Biochemist: The target is a histidine phosphatase family protein from Deinococcus, with this sequence: MTDQTLTLHLVRHAPSAPNAERRYPRADEDAPLTPKGEALARTLKLPMHALAYTSPSVRAQRTAQLAGFISPELTPALAEANFGVMAGRTWAELERVYANLPWHWTRALSDPTLAFGPPQGETGRDFHARIQAWLGRLPGTGEVVAFTHAGPIHAALRLTVGIKAVETPPCTVVTLKCGSGEWWLAGMKTPN

The starting design is a 90-residue minibinder: GYALAIMVRKGDVLIFPTDPNKDEDPEKVKIKNIKSVKLKEKKSEEGDSSTVILKTKKGKTYTFFFPPSPTYEANLLGLKELVEKVKAAN

Here is the predicted structure of the unmutated complex.
Amino acid sequence: MTDQTLTLHLVRHAPSAPNAERRYPRADEDAPLTPKGEALARTLKLPMHALAYTSPSVRAQRTAQLAGFISPELTPALAEANFGVMAGRTWAELERVYANLPWHWTRALSDPTLAFGPPQGETGRDFHARIQAWLGRLPGTGEVVAFTHAGPIHAALRLTVGIKAVETPPCTVVTLKCGSGEWWLAGMKTPN
Amino acid sequence: GYALAIMVRKGDVLIFPTDPNKDEDPEKVKIKNIKSVKLKEKKSEEGDSSTVILKTKKGKTYTFFFPPSPTYEANLLGLKELVEKVKAAN
């Protein structure tokens, strides 16, 4: 008898203007894709029969639409981390104001055990908890595509397969599989 | 370019090729089979970055760039852990 498996494709949205400026995203702003970002999103090859989820951000929804998913389920759990006071600023701007504190905040935000993070933002523990809860709601079999951000993809990889380091440029597709309660990393494709 | 993923639980490195026509499967490299990992950190006004040079005992060399990003610090910790594990295995 064959085991049932879930295949999960996590897609980082295509480039937007703040990505090009290396600014931390704002929770209250929702930049559109760049023209290059739209072209790149159209090249995504994903299973069109999959159940589709998306971060509520315009950039994630537009990436999904351009990849051929017209009605993905809006999923707040897949939103980028809330960077609090870091939002809208470059690293250089943050270092001028806060010295080395931004290093500690981003490190804490990436740790699922820490009740700490950027001021006015999420803690590492709360950020990972919402990703873990969403993973727990997925069906036990079939294919799922989720359009999201770098933070949630890295959090999912930490929670499922214990990834310690990975680079995921915009439009990267990370493929995880789950069978009999165990996850494994089945693939990763990056744009050229 | 290459995507680099480190699976600490299994003690290996997965290297995903960017050209699907040359190598379709990821290359799994056990830590015991890594000759060296050099981690070159660079500080800049636009944020910190790192270049990783991984040499296998069979003579292959891989080079990866980890740019400034909100995920850079977690990546850096993972890369430093890899360096230490490779030292311990040699």
């Amino acid at each position: 008898m064959t085991d049932q498996t879930l295949t999960l494709h996590l897609v980082r949205h295509a480039p937007s203007a703040p990505n090009a400026e290396r600014r931390y995203p704002r929770a209250d702003e929702d930049a559109p894709l760049t023209p290059k970002g739209e072209a790149l999103a159209r090249t995504l090859k994903l299973p069109m029969h999959a159940l589709a989820y998306t971060s509520p951000s315009v950039r994630a929804q537009r990436t999904a639409q351009l990849a051929g998913f017209i009605s993905p389920e809006l999923t707040p759990a897949l939103a980028e981390a809330n960077f609090g006071v870091m939002a809208g600023r470059t690293w250089a701007e943050l270092e001028r104001v806060y010295a080395n504190l931004p290093w500690h905040w981003t490190r804490a935000l990436s740790d699922p055990t820490l009740a700490f993070g950027p001021p006015q933002g999420e803690t590492g523990r709360d950020f990972h908890a919402r990703i873990q809860a969403w993973l727990g709601r997925l069906p036990g079999t079939g294919e799922v595509v989720a359009f999201t951000h770098a933070g949630p993809i890295h959090a999912a990889l930490r929670l499922t397969v214990g990834i310690k380091a990975v680079e995921t440029p915009p439009c990267t597709v990370v493929t995880l599989k789950c069978g009999s309660g165990e996850w494994w990393l089945a693939g990763m494709k990056t744009p050229n | 370019g290459y995507a680099l993923a480190i699976m600490v639980r299994k003690g290996d490195v997965l290297i995903f090729p960017t050209d699907p026509n040359k190598d379709e499967d990821p290359e799994k490299v056990k830590i015991k089979n890594i000759k060296s990992v050099k981690l070159k950190e660079k500080k800049s006004e636009e944020g910190d970055s790192s270049t990783v040079i991984l040499k296998t005992k069979k003579g292959k060399t891989y080079t990866f760039f980890f740019p400034p990003s909100p995920t850079y610090e977690a990546n850096l910790l993972g890369l430093k852990e890899l360096v230490e594990k490779v030292k311990a295995a040699n």

Where do they meet?

Structural biologist: The binder's first strand runs along the target's loop around Ile163 to Ala165, and its second strand covers target Leu185 to Met188. Its helix touches that same loop and reaches target Trp103 and Arg107. All the structures and binding outcomes here are predicted, not measured.

Biochemist: What does Glu73His do in the binder's helix?

Structural biologist: Glu73 rests against target Trp103. The mutation is computed to be favorable, and this mutant becomes the running best. His73 keeps that contact and also meets target Trp91, forming a hydrogen bond. A ring probably suits these two tryptophans better than a carboxylate does.

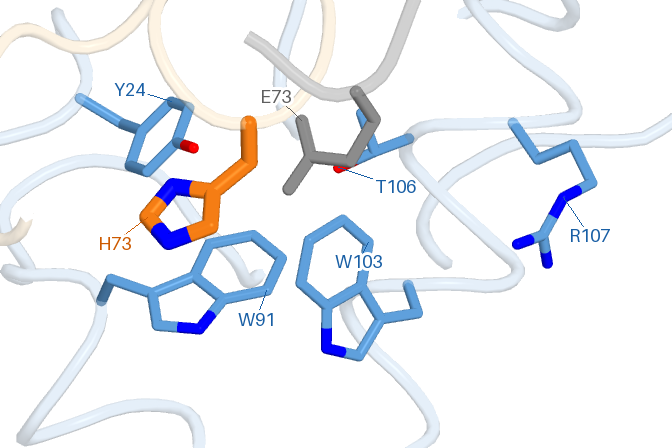
Glu73His, with the old side chain gray, the new one orange, and target residues including Trp91 and Trp103 blue. In every panel, a dashed line is a polar contact in that particular model; only those that persist from model to model count as bonds in the text.

Biochemist: And Leu77Ile, a turn further along?

Structural biologist: Leu77 lies against target Trp103 and Arg107. The swap is computed to be neutral, so leucine stays. Isoleucine keeps both partners, and new hydrogen bonds from binder Pro17 and Thr18 to target Lys189 and Thr190 bring no evident gain.

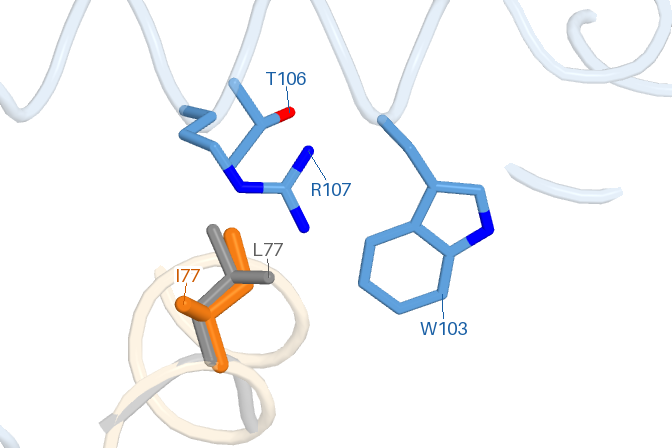
Leu77Ile beside target Trp103, Thr106 and Arg107.

Biochemist: What about Glu46Leu, in a binder loop?

Structural biologist: In the running best, Glu46 has a backbone hydrogen bond with target Arg22. Predicted binding is about the same. Leucine only grazes Arg22, suggesting that the bond contributes little.

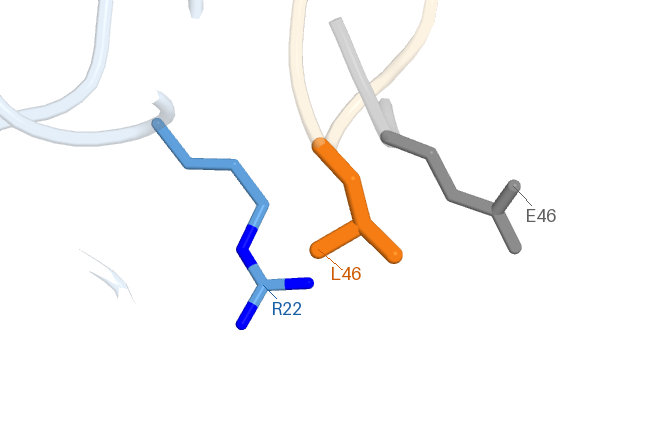
Glu46Leu near target Arg22.

Biochemist: Suppose Arg9Glu and Glu81Phe come together?

Structural biologist: Binder Arg9, in a loop, touches target Gly162, while Glu81, in the helix, forms a salt bridge with target Lys164. The pair is computed to be neutral. Glu9 just brushes target Val161, and Phe81 leans on Lys164. Packing may substitute for charge pairing, though the two mutations could also offset each other.

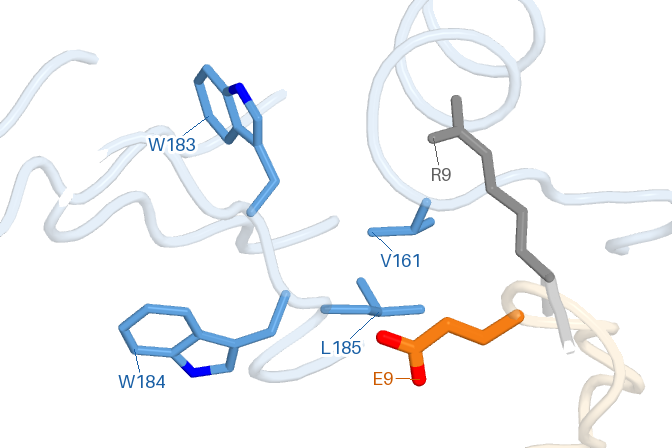
Arg9Glu, with the old binder laid onto the new pose, near target Val161, Trp183, Trp184 and Leu185.

Biochemist: What happens on reversing a charge with Glu46Lys?

Structural biologist: This again replaces the glutamate bonded to target Arg22, and the computed result is essentially unchanged. Lysine hardly reaches Arg22. Acidic, basic and nonpolar residues all seem acceptable here.

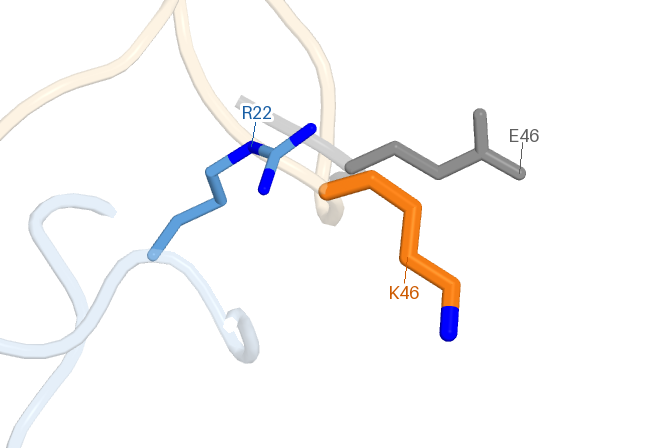
Glu46Lys near target Arg22.

Biochemist: How does Met7Gln fare in the first strand?

Structural biologist: Met7 makes only glancing contact with target Gly162 and Ile163. The mutant is computed to be level with the running best. Glutamine lies against target Val161 and Ile163 and hydrogen-bonds to the Val161 backbone, perhaps only repaying the cost of taking its amide out of water.

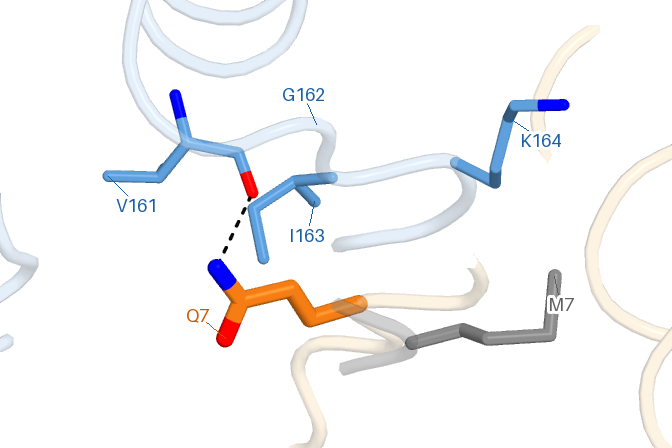
Met7Gln beside target Val161 through Lys164.

Biochemist: And Glu45Arg with His73Tyr?

Structural biologist: Binder loop residue Glu45 forms a salt bridge with target Arg96, and His73 touches target Trp91 and Trp103. Together the mutations are computed to make no real difference, so neither is kept. Arg45 has no stable partner, while Tyr73 contacts both tryptophans without the hydrogen bond. Ring packing may matter more than that bond, although the paired change leaves this uncertain.

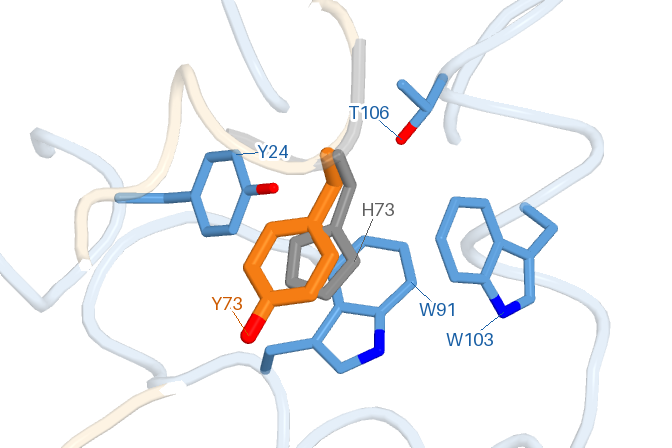
His73Tyr among target Tyr24, Trp91, Trp103 and Thr106.

Biochemist: What of Asn75Trp, in the helix?

Structural biologist: Asn75 sits against target Ala165 and hydrogen-bonds to the backbone of Val166. This mutation is computed to be unfavorable. Tryptophan spreads over target Ala165 to Glu167 but loses the bond, and binder Leu14, Phe66 and Pro67 lose contacts with target Leu185, Val166 and Glu167, respectively. Its bulk probably disrupts a close polar fit, and asparagine stays.

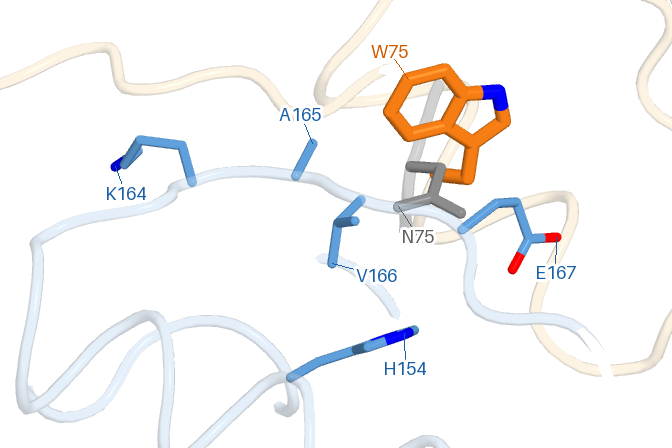
Asn75Trp beside target His154 and Lys164 through Glu167.

Biochemist: And the same side chain nearby, with Leu77Trp?

Structural biologist: Leucine's partners are target Trp103 and Arg107. The computed effect is neutral. Tryptophan keeps both and adds a hydrogen bond to the Trp103 backbone, so this position appears to have room for bulk without needing it.

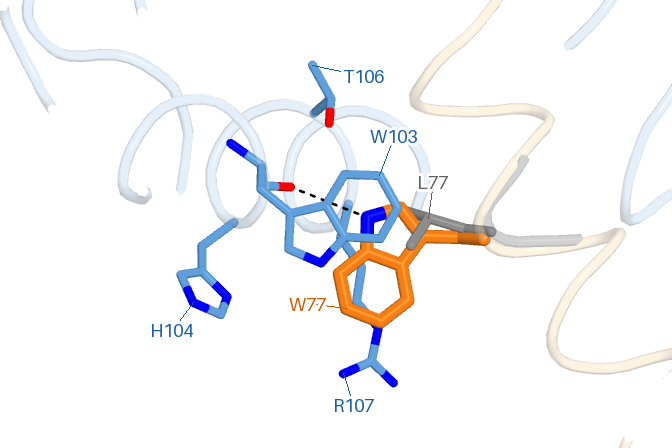
Leu77Trp beside target Trp103, His104, Thr106 and Arg107.

Biochemist: Back in the first strand, what does Met7Leu give?

Structural biologist: Met7 skims target Gly162 and Ile163. Modelled binding holds steady. Leucine settles against target Val161 and Ile163, as glutamine does, so closer packing there seems insufficient by itself.

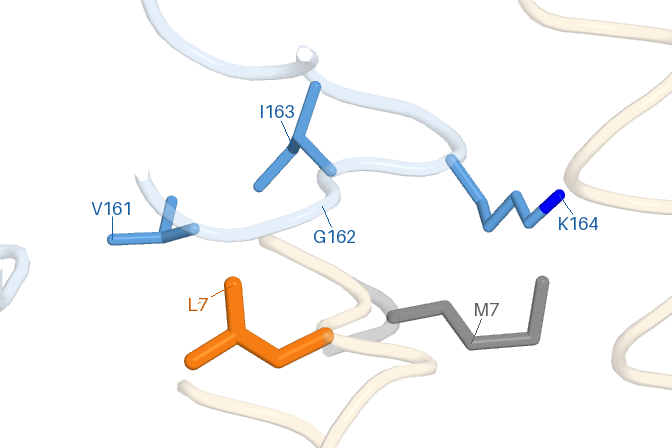
Met7Leu beside target Val161 through Lys164.

Biochemist: How about Pro70Arg, just before the helix?

Structural biologist: Pro70 nestles against target Glu21, Tyr24 and Pro25. The mutation is computed to be neither favorable nor unfavorable. Arginine contacts target Arg22 through Pro25, with a backbone hydrogen bond to Tyr24 and a salt bridge to target Glu80. It also approaches target Arg12, whose like charge may cancel those gains.

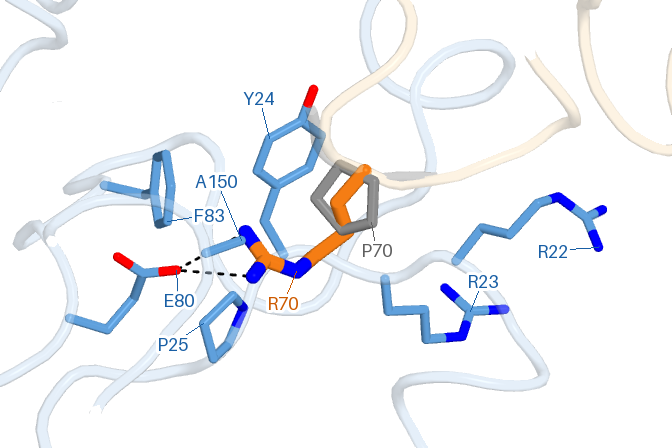
Pro70Arg with target Arg22 through Pro25, Glu80 and Phe83.

Biochemist: What if Ile6Val is combined with Met7Arg?

Structural biologist: In the running best, both strand residues touch the target lightly, Ile6 at Ile163 and Ala165, and Met7 at Gly162 and Ile163. The pair is computed to be favorable and is carried forward with His73. Val6 rests on target Ala165 and makes backbone-to-backbone hydrogen bonds with Lys164 and Ala165, while Arg7 lies along target Val161 and Ile163. Binder Ala5 also meets Ile163, and Pro17 and Thr18 bond to target Lys189 and Thr190.

The strand may seat better, but neither mutation can take the credit alone. Ile6 makes the same backbone bonds in the starting design, so they do not require valine.

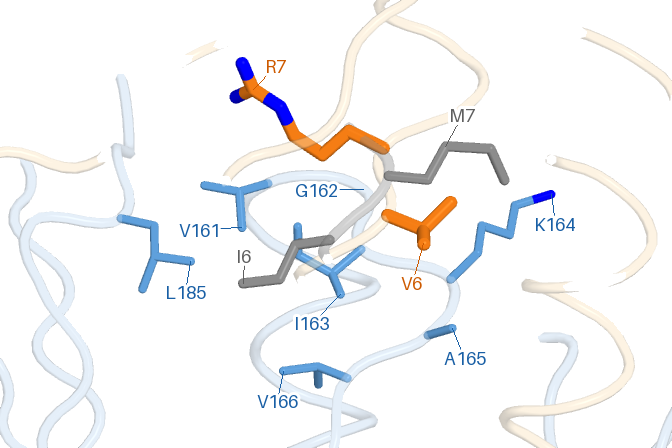
Ile6Val and Met7Arg along target Val161 through Val166.

Biochemist: What does Leu79Asn do in the helix?

Structural biologist: Leu79 contacts target Ala165. Against the new running best, the mutation is computed to be neutral. Asparagine scarcely touches Ala165, suggesting that this contact carries little weight.

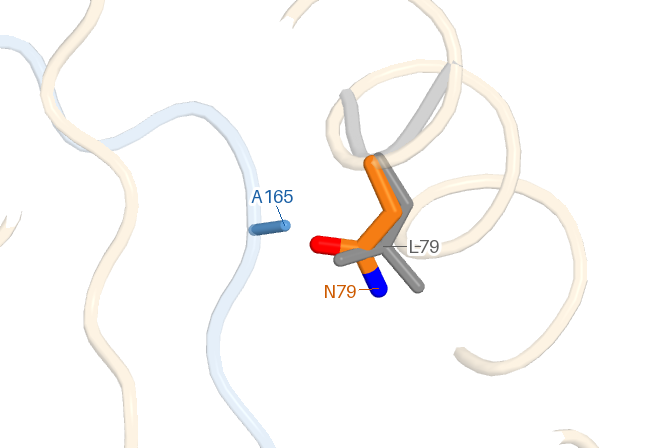
Leu79Asn near target Ala165.

Biochemist: And Ala3Ile, early in the first strand?

Structural biologist: Ala3 only brushes target Met188. Predicted binding stays much the same. Isoleucine reaches target Met188 and Thr190, but the hydrogen bonds from binder Pro17 and Thr18 disappear, so one set of contacts may be traded for another.

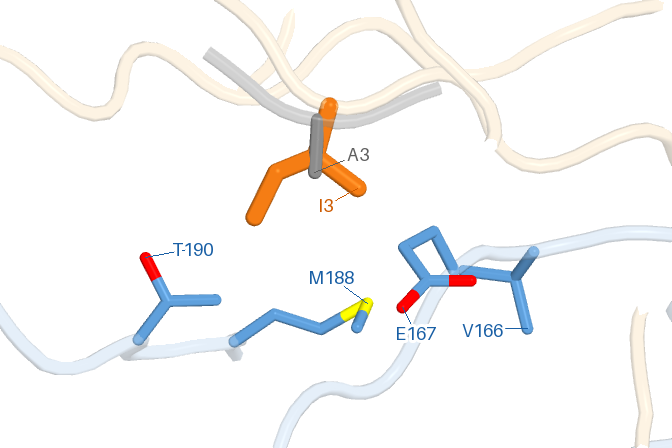
Ala3Ile with target Val166, Glu167, Met188 and Thr190.

Biochemist: What about removing a methyl group with Ala74Gly?

Structural biologist: Ala74, in the helix, lies at the edge of contact with target Thr106, Ser110 and Lys164. No appreciable change is computed. Glycine keeps the same faint contacts, so the methyl probably adds little.

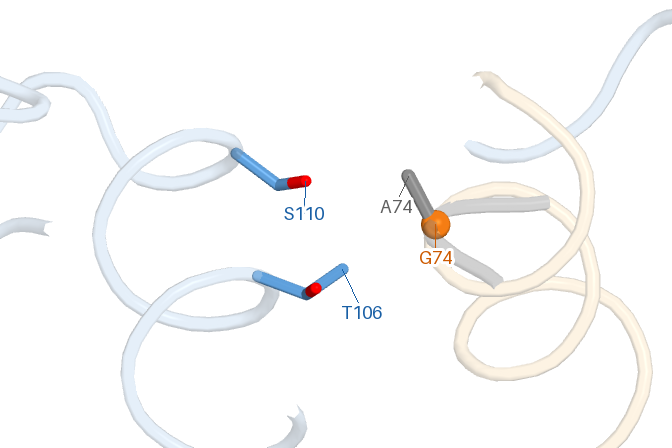
Ala74Gly near target Thr106 and Ser110.

Biochemist: And adding a side chain with Gly78Glu?

Structural biologist: Gly78, also helical, grazes target Lys164 and Ala165. This mutant is computed to match the running best. Glutamate presses against both, but binder Glu81 loses its salt bridge to Lys164, and Leu79 its contact with Ala165. The gains and losses plausibly balance.

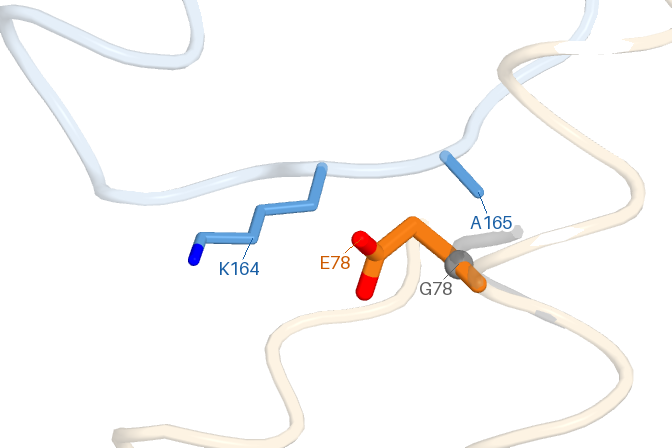
Gly78Glu beside target Lys164 and Ala165.

Biochemist: How does Phe16Val fare in the second strand?

Structural biologist: Phe16 covers target Leu185, Gly187 and Met188. The mutation is computed to be favorable and joins the running best. Valine retains Leu185 and Met188, binder Pro26 now meets target Leu185 and Ala186, and binder Arg7 bonds to the backbone of target Val161. A smaller, branched residue suits a strand and may let the neighboring loop approach.

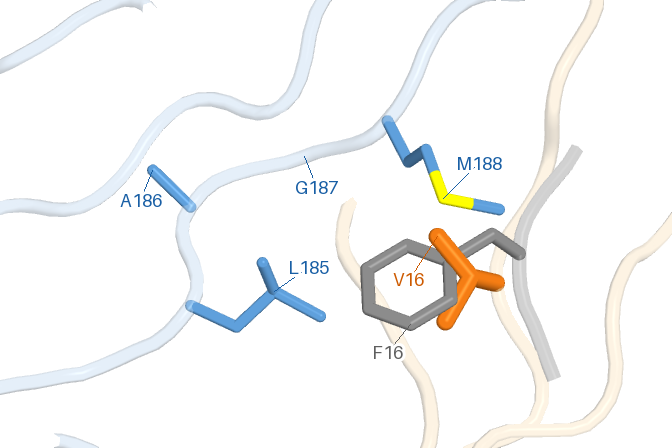
Phe16Val against target Leu185 through Met188.

Biochemist: What about Asn33Asp together with Leu79Asn?

Structural biologist: Binder Asn33, in a loop, has no consistent target contact, and Leu79 touches target Ala165. The combination is computed to be neutral and is not kept. Asp33 finds no partner either, and Asn79 again barely reaches Ala165, consistent with both positions being tolerant.

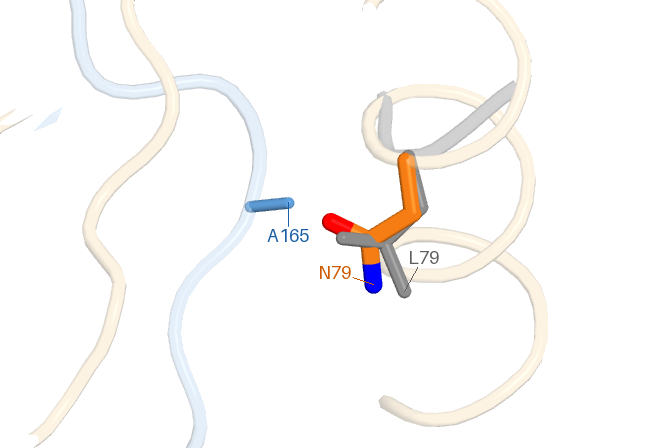
Leu79Asn in the double mutant, near target Ala165.

Biochemist: Which design is best overall?

Structural biologist: The one carrying Ile6Val, Met7Arg, Phe16Val and Glu73His. It is computed to be far more favorable than the start, with a confidently predicted interface. Its sequence is: GYALAVRVRKGDVLIVPTDPNKDEDPEKVKIKNIKSVKLKEKKSEEGDSSTVILKTKKGKTYTFFFPPSPTYHANLLGLKELVEKVKAAN

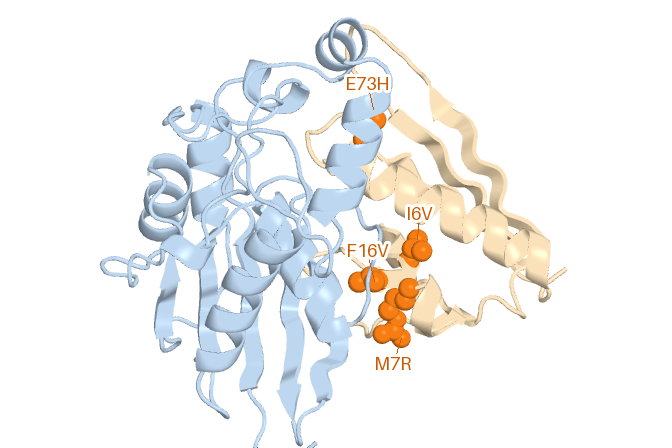
The final complex, with the target pale blue, the binder pale orange and side chains that differ from the start as orange spheres.

Biochemist: So what does this target want from a binder?

Structural biologist: The predictions favor a first strand whose backbone pairs with target Lys164 and Ala165, with valine and arginine together at binder positions 6 and 7. They favor compact valine over phenylalanine at 16, facing target Leu185 and Met188. In the helix, they favor a ring such as histidine at 73 against target Trp91 and Trp103, and a small polar asparagine at 75 bonding to the backbone of target Val166. Position 77 accepts hydrophobic side chains of different sizes.

They argue against tryptophan's bulk at 75 and against glutamate at 73. Binder positions 46, 74 and 79 tolerate the changes tried, and extra contacts at 3, 70 or 78 bring no predicted benefit, possibly because they displace other contacts or bring like charges together.